A tyrosine on one strand of the target meets a glutamate, a leucine and an arginine of a 66-residue minibinder. The target is a surface-adhesin protein E-like domain-containing protein from Flavobacteriales. Every structure and binding effect described here comes from computational prediction rather than measurement.

Target: MKKLFLIMFFFMTTFSFSQSNDNFTYLCTVSDNKESEYYFYIEKVNYNSKEVWIKKIEPEKTVKNKKGKYIKTGGKEILQFMSINCSEYEFDVKQTISYDRNGNVIKNDTSQNYGNKVVPGSVMAGIFEGVCSE

Starting binder: MKPRDRFILAVMARAAGGEEMSQEEYRRVMAALEEALEDPDLPEELDRRFFSFYMSLELKYRPANQ

Computed backbone of the complex, before any changes:
């Protein structure tokens, strides 16, 4: 009884610590040529699709340029609003927003991109696993 | 219009038609997009379209497990 109760309490506590961002769920970090952290937030669930915000964060880094000076790069946040169809493995991008490191909007594009198929092993495949398991 | 920009637009048209690309093609078009988005002479309309395509293409083709 007490051991089972403690296990449940520990599980609840661990889950709470993994939720550091408001509304967004951490998905993964990709470290190839541009380090990026990806998060998602399911805003709405429809009959055939889910409306999802994807957040990409490029952490700010201090690097040495060709002249030997230290400069700051990255520090950008990108949000993409999309419709995800879990049954057809397709998604539509409806909006893309870019913010600078101070939180100012740099770009806001509402051009829509429809009928995208999920490529195995991609970031989007990981998003589908997180979004469509719920 | 620069040959680079015409190439990007052609890839966008094929993608809109549902064509998939290889990782090699992805890397090639992403390099072109990165160059175009840094070009101060890029028309504003193309800048918006290329930026949105770049971000969506990255989500679709960038490997998640590194």
């Amino acid at each position: 009884m007490k051991k089972l109760f403690l296990i449940m309490f520990f599980f609840m506590t661990t889950f709470s610590f993994s939720q550091s961002n408001d509304n967004f769920t951490y998905l993964c970090t990709v470290s190839d040529n541009k380090e990026s952290e990806y998060y998602f937030y399911i805003e709405k669930v429809n009959y055939n699709s889910k409306e999802v915000w994807i957040k990409k964060i490029e952490p700010e880094k201090t690097v040495k340029n060709k002249k030997g000076k230290y400069i700051k790069t990255g520090g950008k946040e990108i949000l993409q609003f999309m419709s995800i169809n879990c049954s057809e493995y397709e998604f539509d991008v409806k909006q893309t927003i870019s913010y600078d490191r101070n939180g100012n909007v740099i770009k806001n594009d509402t051009s829509q991109n429809y009928g995208n198929k999920v490529v195995p092993g991609s970031v989007m495949a990981g998003i589908f696993e997180g979004v469509c398991s719920e | 219009m620069k040959p680079r920009d015409r190439f990007i637009l052609a890839v966008m048209a094929r993608a809109a038609g549902g064509e998939e690309m290889s990782q090699e093609e992805y890397r090639r078009v992403m390099a072109a997009l990165e160059e175009a988005l840094e070009d101060p002479d890029l028309p504003e309309e193309l800048d918006r379209r290329f930026f949105s395509f770049y971000m969506s293409l990255e989500l679709k083709y960038r490997p998640a497990n590194q």

That tyrosine is Y38. The binder lays its third helix across the target's strands, and its tail runs alongside target G121 and V123. Each candidate is compared with the parent sequence, meaning the best design so far, and only a change that improves on it is carried forward.

Introducing Q66M into the binder leaves its predicted affinity about the same. The terminal glutamine rests against target D32, whereas methionine finds no lasting partner. A hydrogen bond from binder S56 to target Q80 also disappears, so neither contact seems essential.

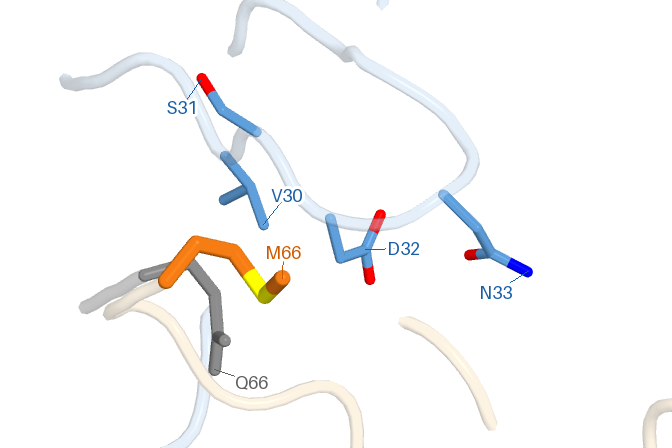
Q66M near target D32 and N33, with the old side chain in gray, the new one in orange and target residues in blue. Only one of the repeated predictions is pictured each time, with dashes for its possible hydrogen bonds; the text goes by what most predictions agree on, which may be fewer bonds.

Here is the call for R62G: predicted binding is down. Just past the third helix, arginine lies against target V30 and V123, forms a salt bridge with D32, and hydrogen bonds to S36, Y38 and the K34 backbone. Glycine has no side chain to sustain this network, and its placement is uncertain.

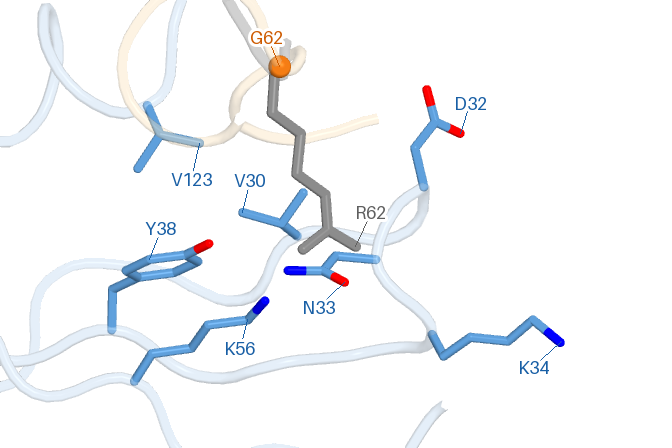
R62G with target V30, D32, Y38 and V123.

The M55P variant is likely to bind far less avidly than the parent sequence. Methionine reaches from the third helix to target I78 and T96, while the proline candidate cannot be positioned reliably. Proline lacks a backbone amide hydrogen and may distort the helix.

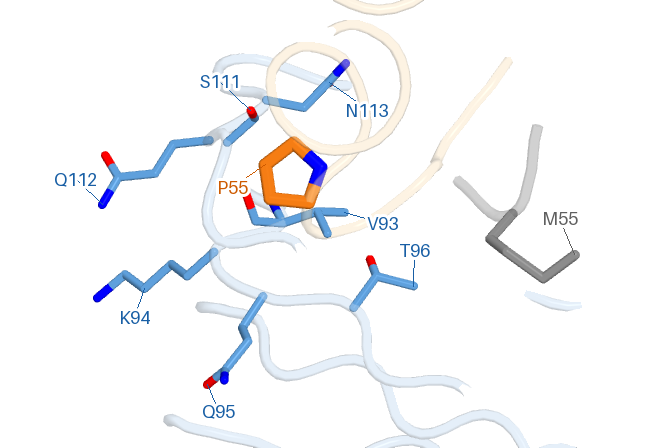
M55P laid onto the parent's pose, near target V93, Q95 and T96.

In the L59F variant, predicted recognition of the target is poorer than in the parent sequence. Leucine nestles among target Y38, I54 and Q80, and its backbone bonds to that of M124. No dependable arrangement emerges for phenylalanine, whose rigid ring may be too bulky here.

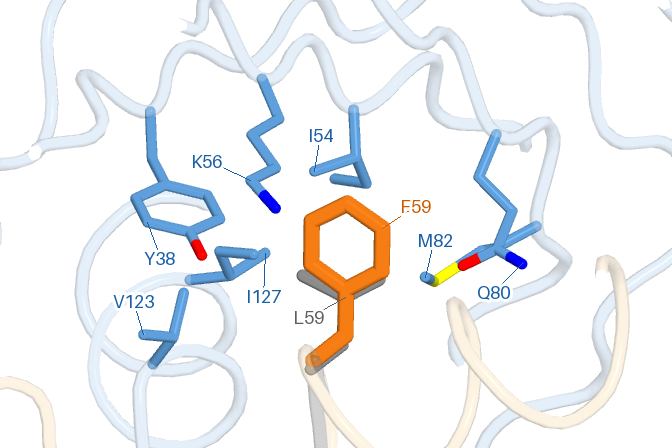
L59F among target Y38, I54 and Q80.

With A64L, the binder likely ranks above the parent sequence. This tail position keeps its backbone hydrogen bond to target G121, and leucine now reaches C28 and V123, plausibly covering nonpolar surface that alanine leaves exposed. Although binder S56 loses its bond to target Q80, A64L is carried forward.

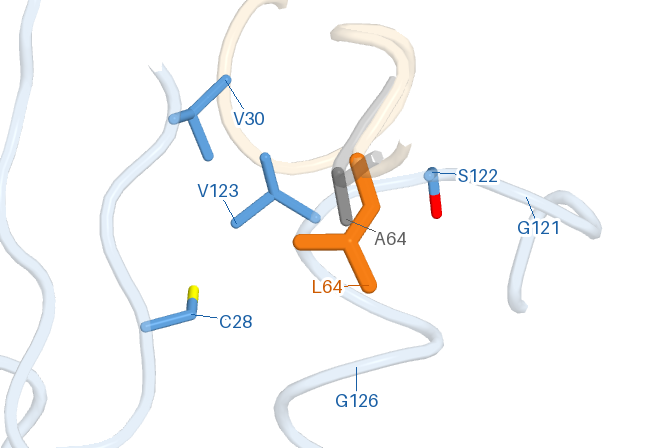
A64L beside target C28, G121 and V123.

Introducing R62Q lowers the binder's predicted affinity. Glutamine preserves the contacts with target V30 and V123 but gives up the D32 salt bridge and the hydrogen bonds to K34, S36 and Y38. This suggests that arginine's charged tip supplies something that packing alone cannot.

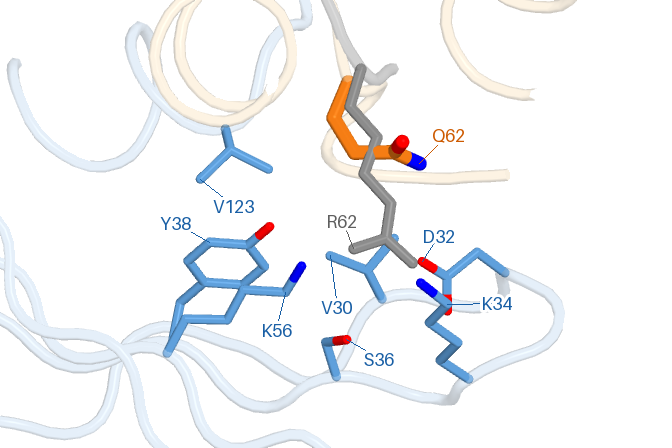
R62Q with target D32, K34, S36 and Y38.

For K60R, the computed call is that binding is flat. Both residues, near the end of the third helix, touch target F91 and make a backbone hydrogen bond with S122. Arginine trades contact with target V119 for a bond to the K117 backbone, apparently an even exchange, so lysine stays.

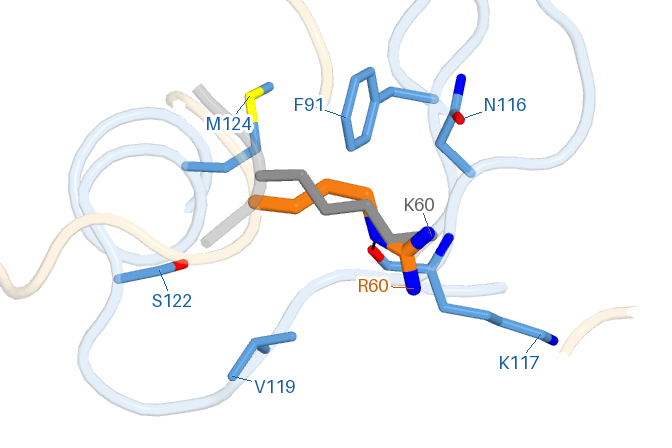
K60R near target F91, K117, V119 and S122.

The L64Q variant is likely to bind about as well as the parent sequence. Glutamine retains target C28 and the G121 backbone bond while letting go of V123. Leucine stays, but a polar side chain of similar size appears acceptable.

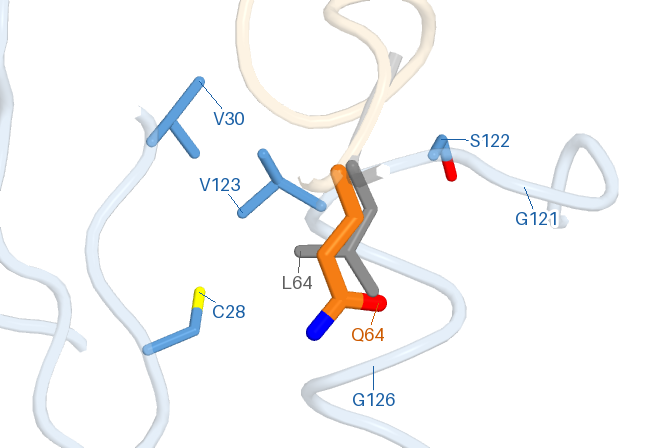
L64Q beside target C28, G121 and V123.

In the L64F variant, modelled recognition falls below that of the parent sequence. Phenylalanine keeps leucine's partners and adds target S122 and G126, so the contacts do not explain the decline. The ring may fit awkwardly: touching more of the target need not help.

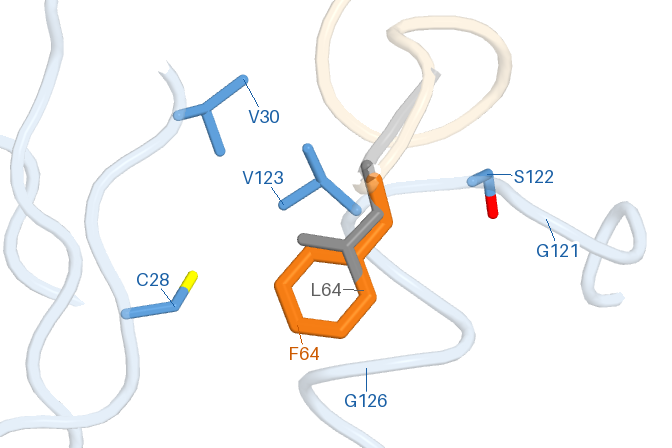
L64F with target C28, S122, V123 and G126.

With E34L, the design likely ranks below the parent sequence as a binder. The glutamate, on the binder's second helix, forms a salt bridge with target K34, whereas leucine makes no persistent contact. This charge pair seems useful despite lying outside the main binding helix.

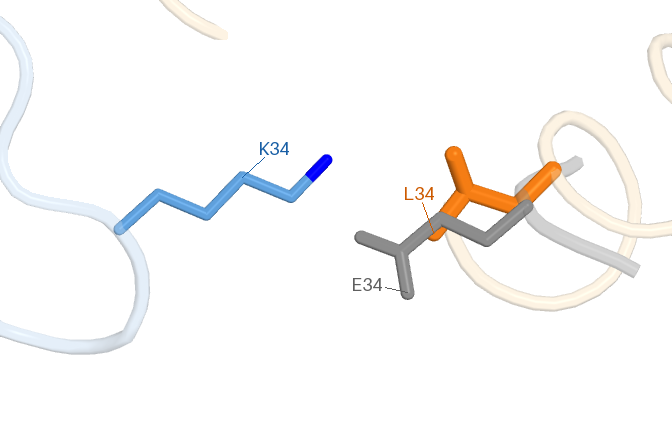
Binder change E34L opposite target K34.

Introducing M55H increases the binder's predicted affinity. Histidine sits against target I78 and T96 just as methionine does, so the partners alone do not account for the gain. Its compact, polar ring may suit this partly polar patch of strand. M55H joins A64L in the parent sequence.

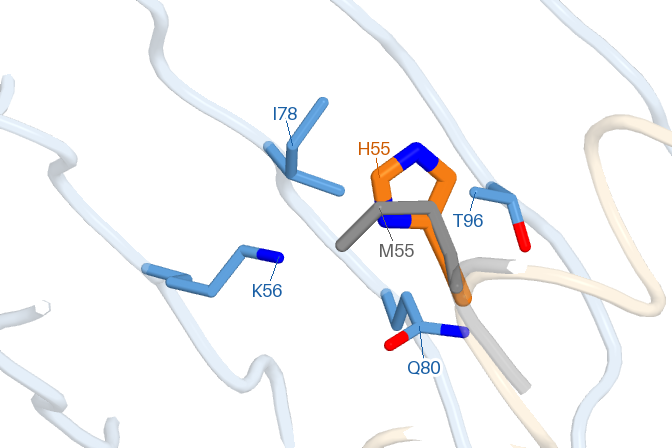
M55H near target I78, Q80 and T96.

The call for H55D is that predicted binding is sharply down. Aspartate loses target I78 and only grazes T96. Binder L59 also shifts toward target M82 and F91, losing Y38 and its M124 backbone bond, and binder R62 releases the target K34 backbone. A short, charged side chain here seems to unsettle the wider interface.

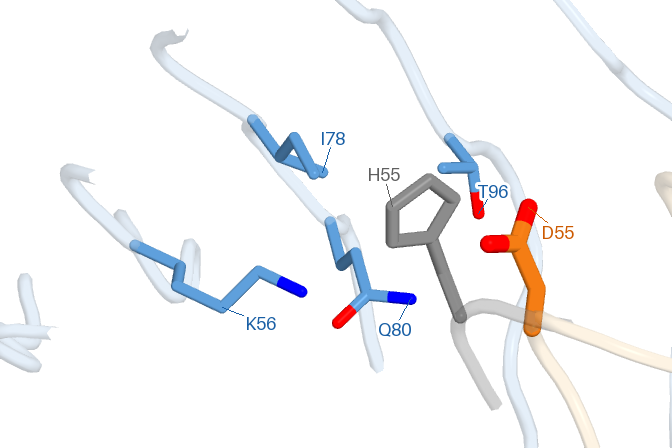
H55D with target K56, I78 and T96.

The H55L variant is expected to bind much less avidly than the parent sequence. Leucine holds target I78 but misses T96, and binder F51 slips off target T96 and D109. Hydrophobicity alone appears insufficient, since histidine and methionine both span target I78 and T96.

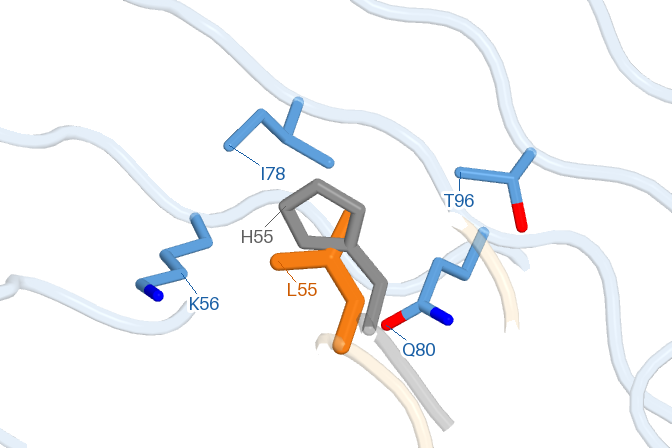
H55L near target I78, Q80 and T96.

In the S56F variant, predicted recognition improves over the parent sequence. Serine merely brushes target Q80 and V93, while phenylalanine extends from the third helix to F91 and Y114, probably burying their aromatic surfaces. Elsewhere, binder R48 gains a salt bridge with target D109 and binder H55 a backbone hydrogen bond with target Q80, though binder L59 leaves target Y38. S56F is carried forward.

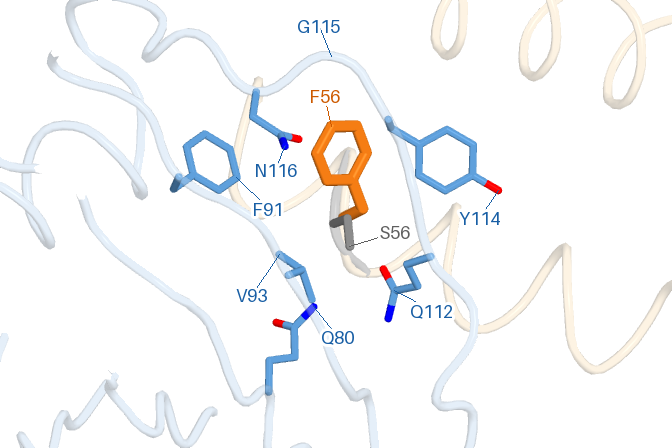
S56F among target Q80, F91, V93 and Y114.

With R62W, the binder likely ranks far below the parent sequence. Tryptophan is large and uncharged and cannot reproduce arginine's polar network with target D32, S36 and Y38. Its placement is unreliable, but losing that network would also explain the glycine and glutamine results.

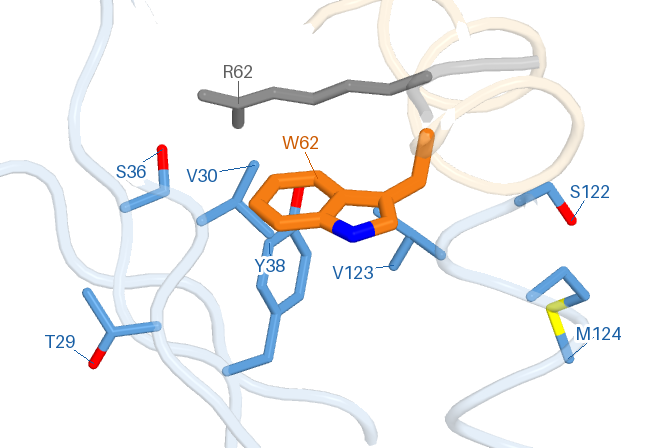
R62W laid onto the parent's pose, near target V30, S36, Y38 and V123.

Introducing L64R decreases the computed affinity. Arginine keeps target C28 and G121, touches G126 and forms a salt bridge with E129, but it loses V123, and binder Q66 leaves target D32. Glutamine loses V123 without penalty, so excess size is a more consistent explanation, and one that also fits phenylalanine.

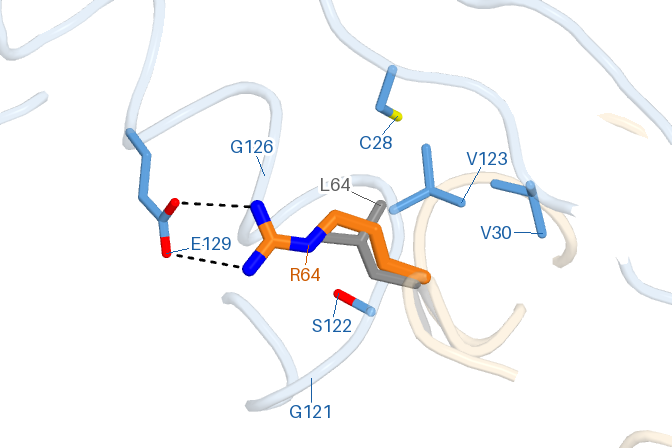
L64R with target C28, V123, G126 and E129.

Here is the call for F56L: predicted binding is flat. Leucine still leans on target F91 and exchanges Y114 for N113, while binder H55 loses its bond to target Q80. Nonpolar contact with F91 may therefore matter more than having a ring. The parent keeps phenylalanine.

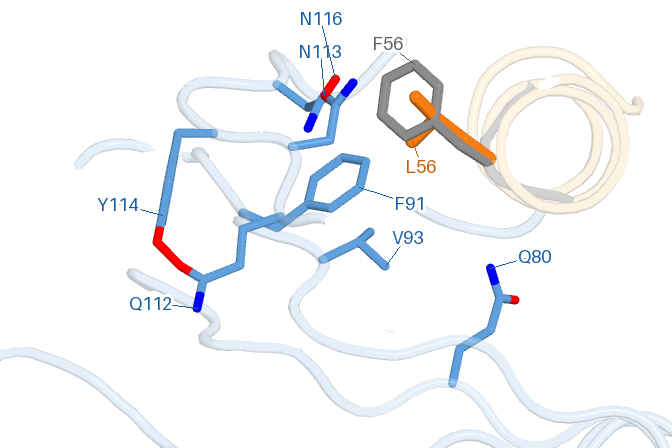
F56L near target F91, N113 and Y114.

The Y54L variant is likely to bind about as avidly as the parent sequence. Tyrosine on the third helix hydrogen bonds to target K34, and leucine has no stable partner. That bond appears dispensable, but with nothing gained, tyrosine stays.

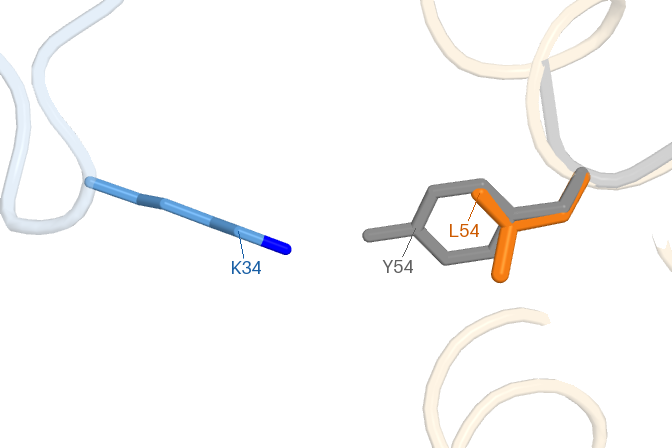
Y54L beside target K34.

The best design overall is M55H+S56F+A64L, which is predicted to bind far better than the starting binder.

Final binder: MKPRDRFILAVMARAAGGEEMSQEEYRRVMAALEEALEDPDLPEELDRRFFSFYHFLELKYRPLNQ

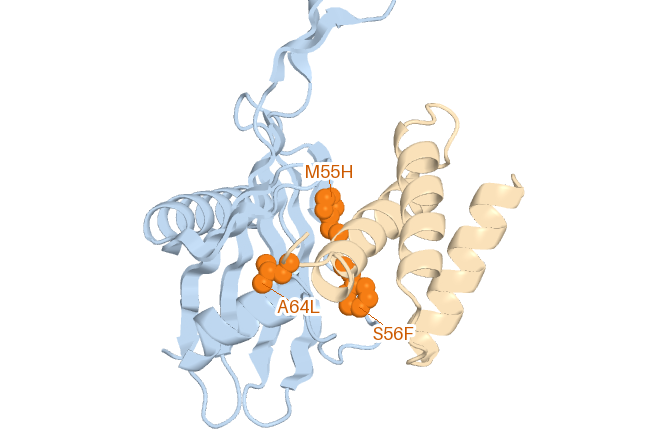
The final complex, with the target in pale blue, the binder in pale orange and the M55H+S56F+A64L side chains as orange spheres.

For this target, the predictions favor an interface carried by the binder's third helix and tail. On the helix, they prefer histidine at 55 across target I78 and T96, phenylalanine or leucine at 56 against target F91, and leucine at 59. In the tail, they favor arginine at 62 for target D32, S36 and Y38, and a medium-sized residue such as leucine or glutamine at 64 beside target C28. Binder E34 adds a useful charge pair with target K34, while binder positions 54, 60 and 66 tolerate the changes tried. The predictions argue against proline, aspartate or leucine at 55, phenylalanine at 59, bulky residues at 64, and giving up the charge at 34 or 62.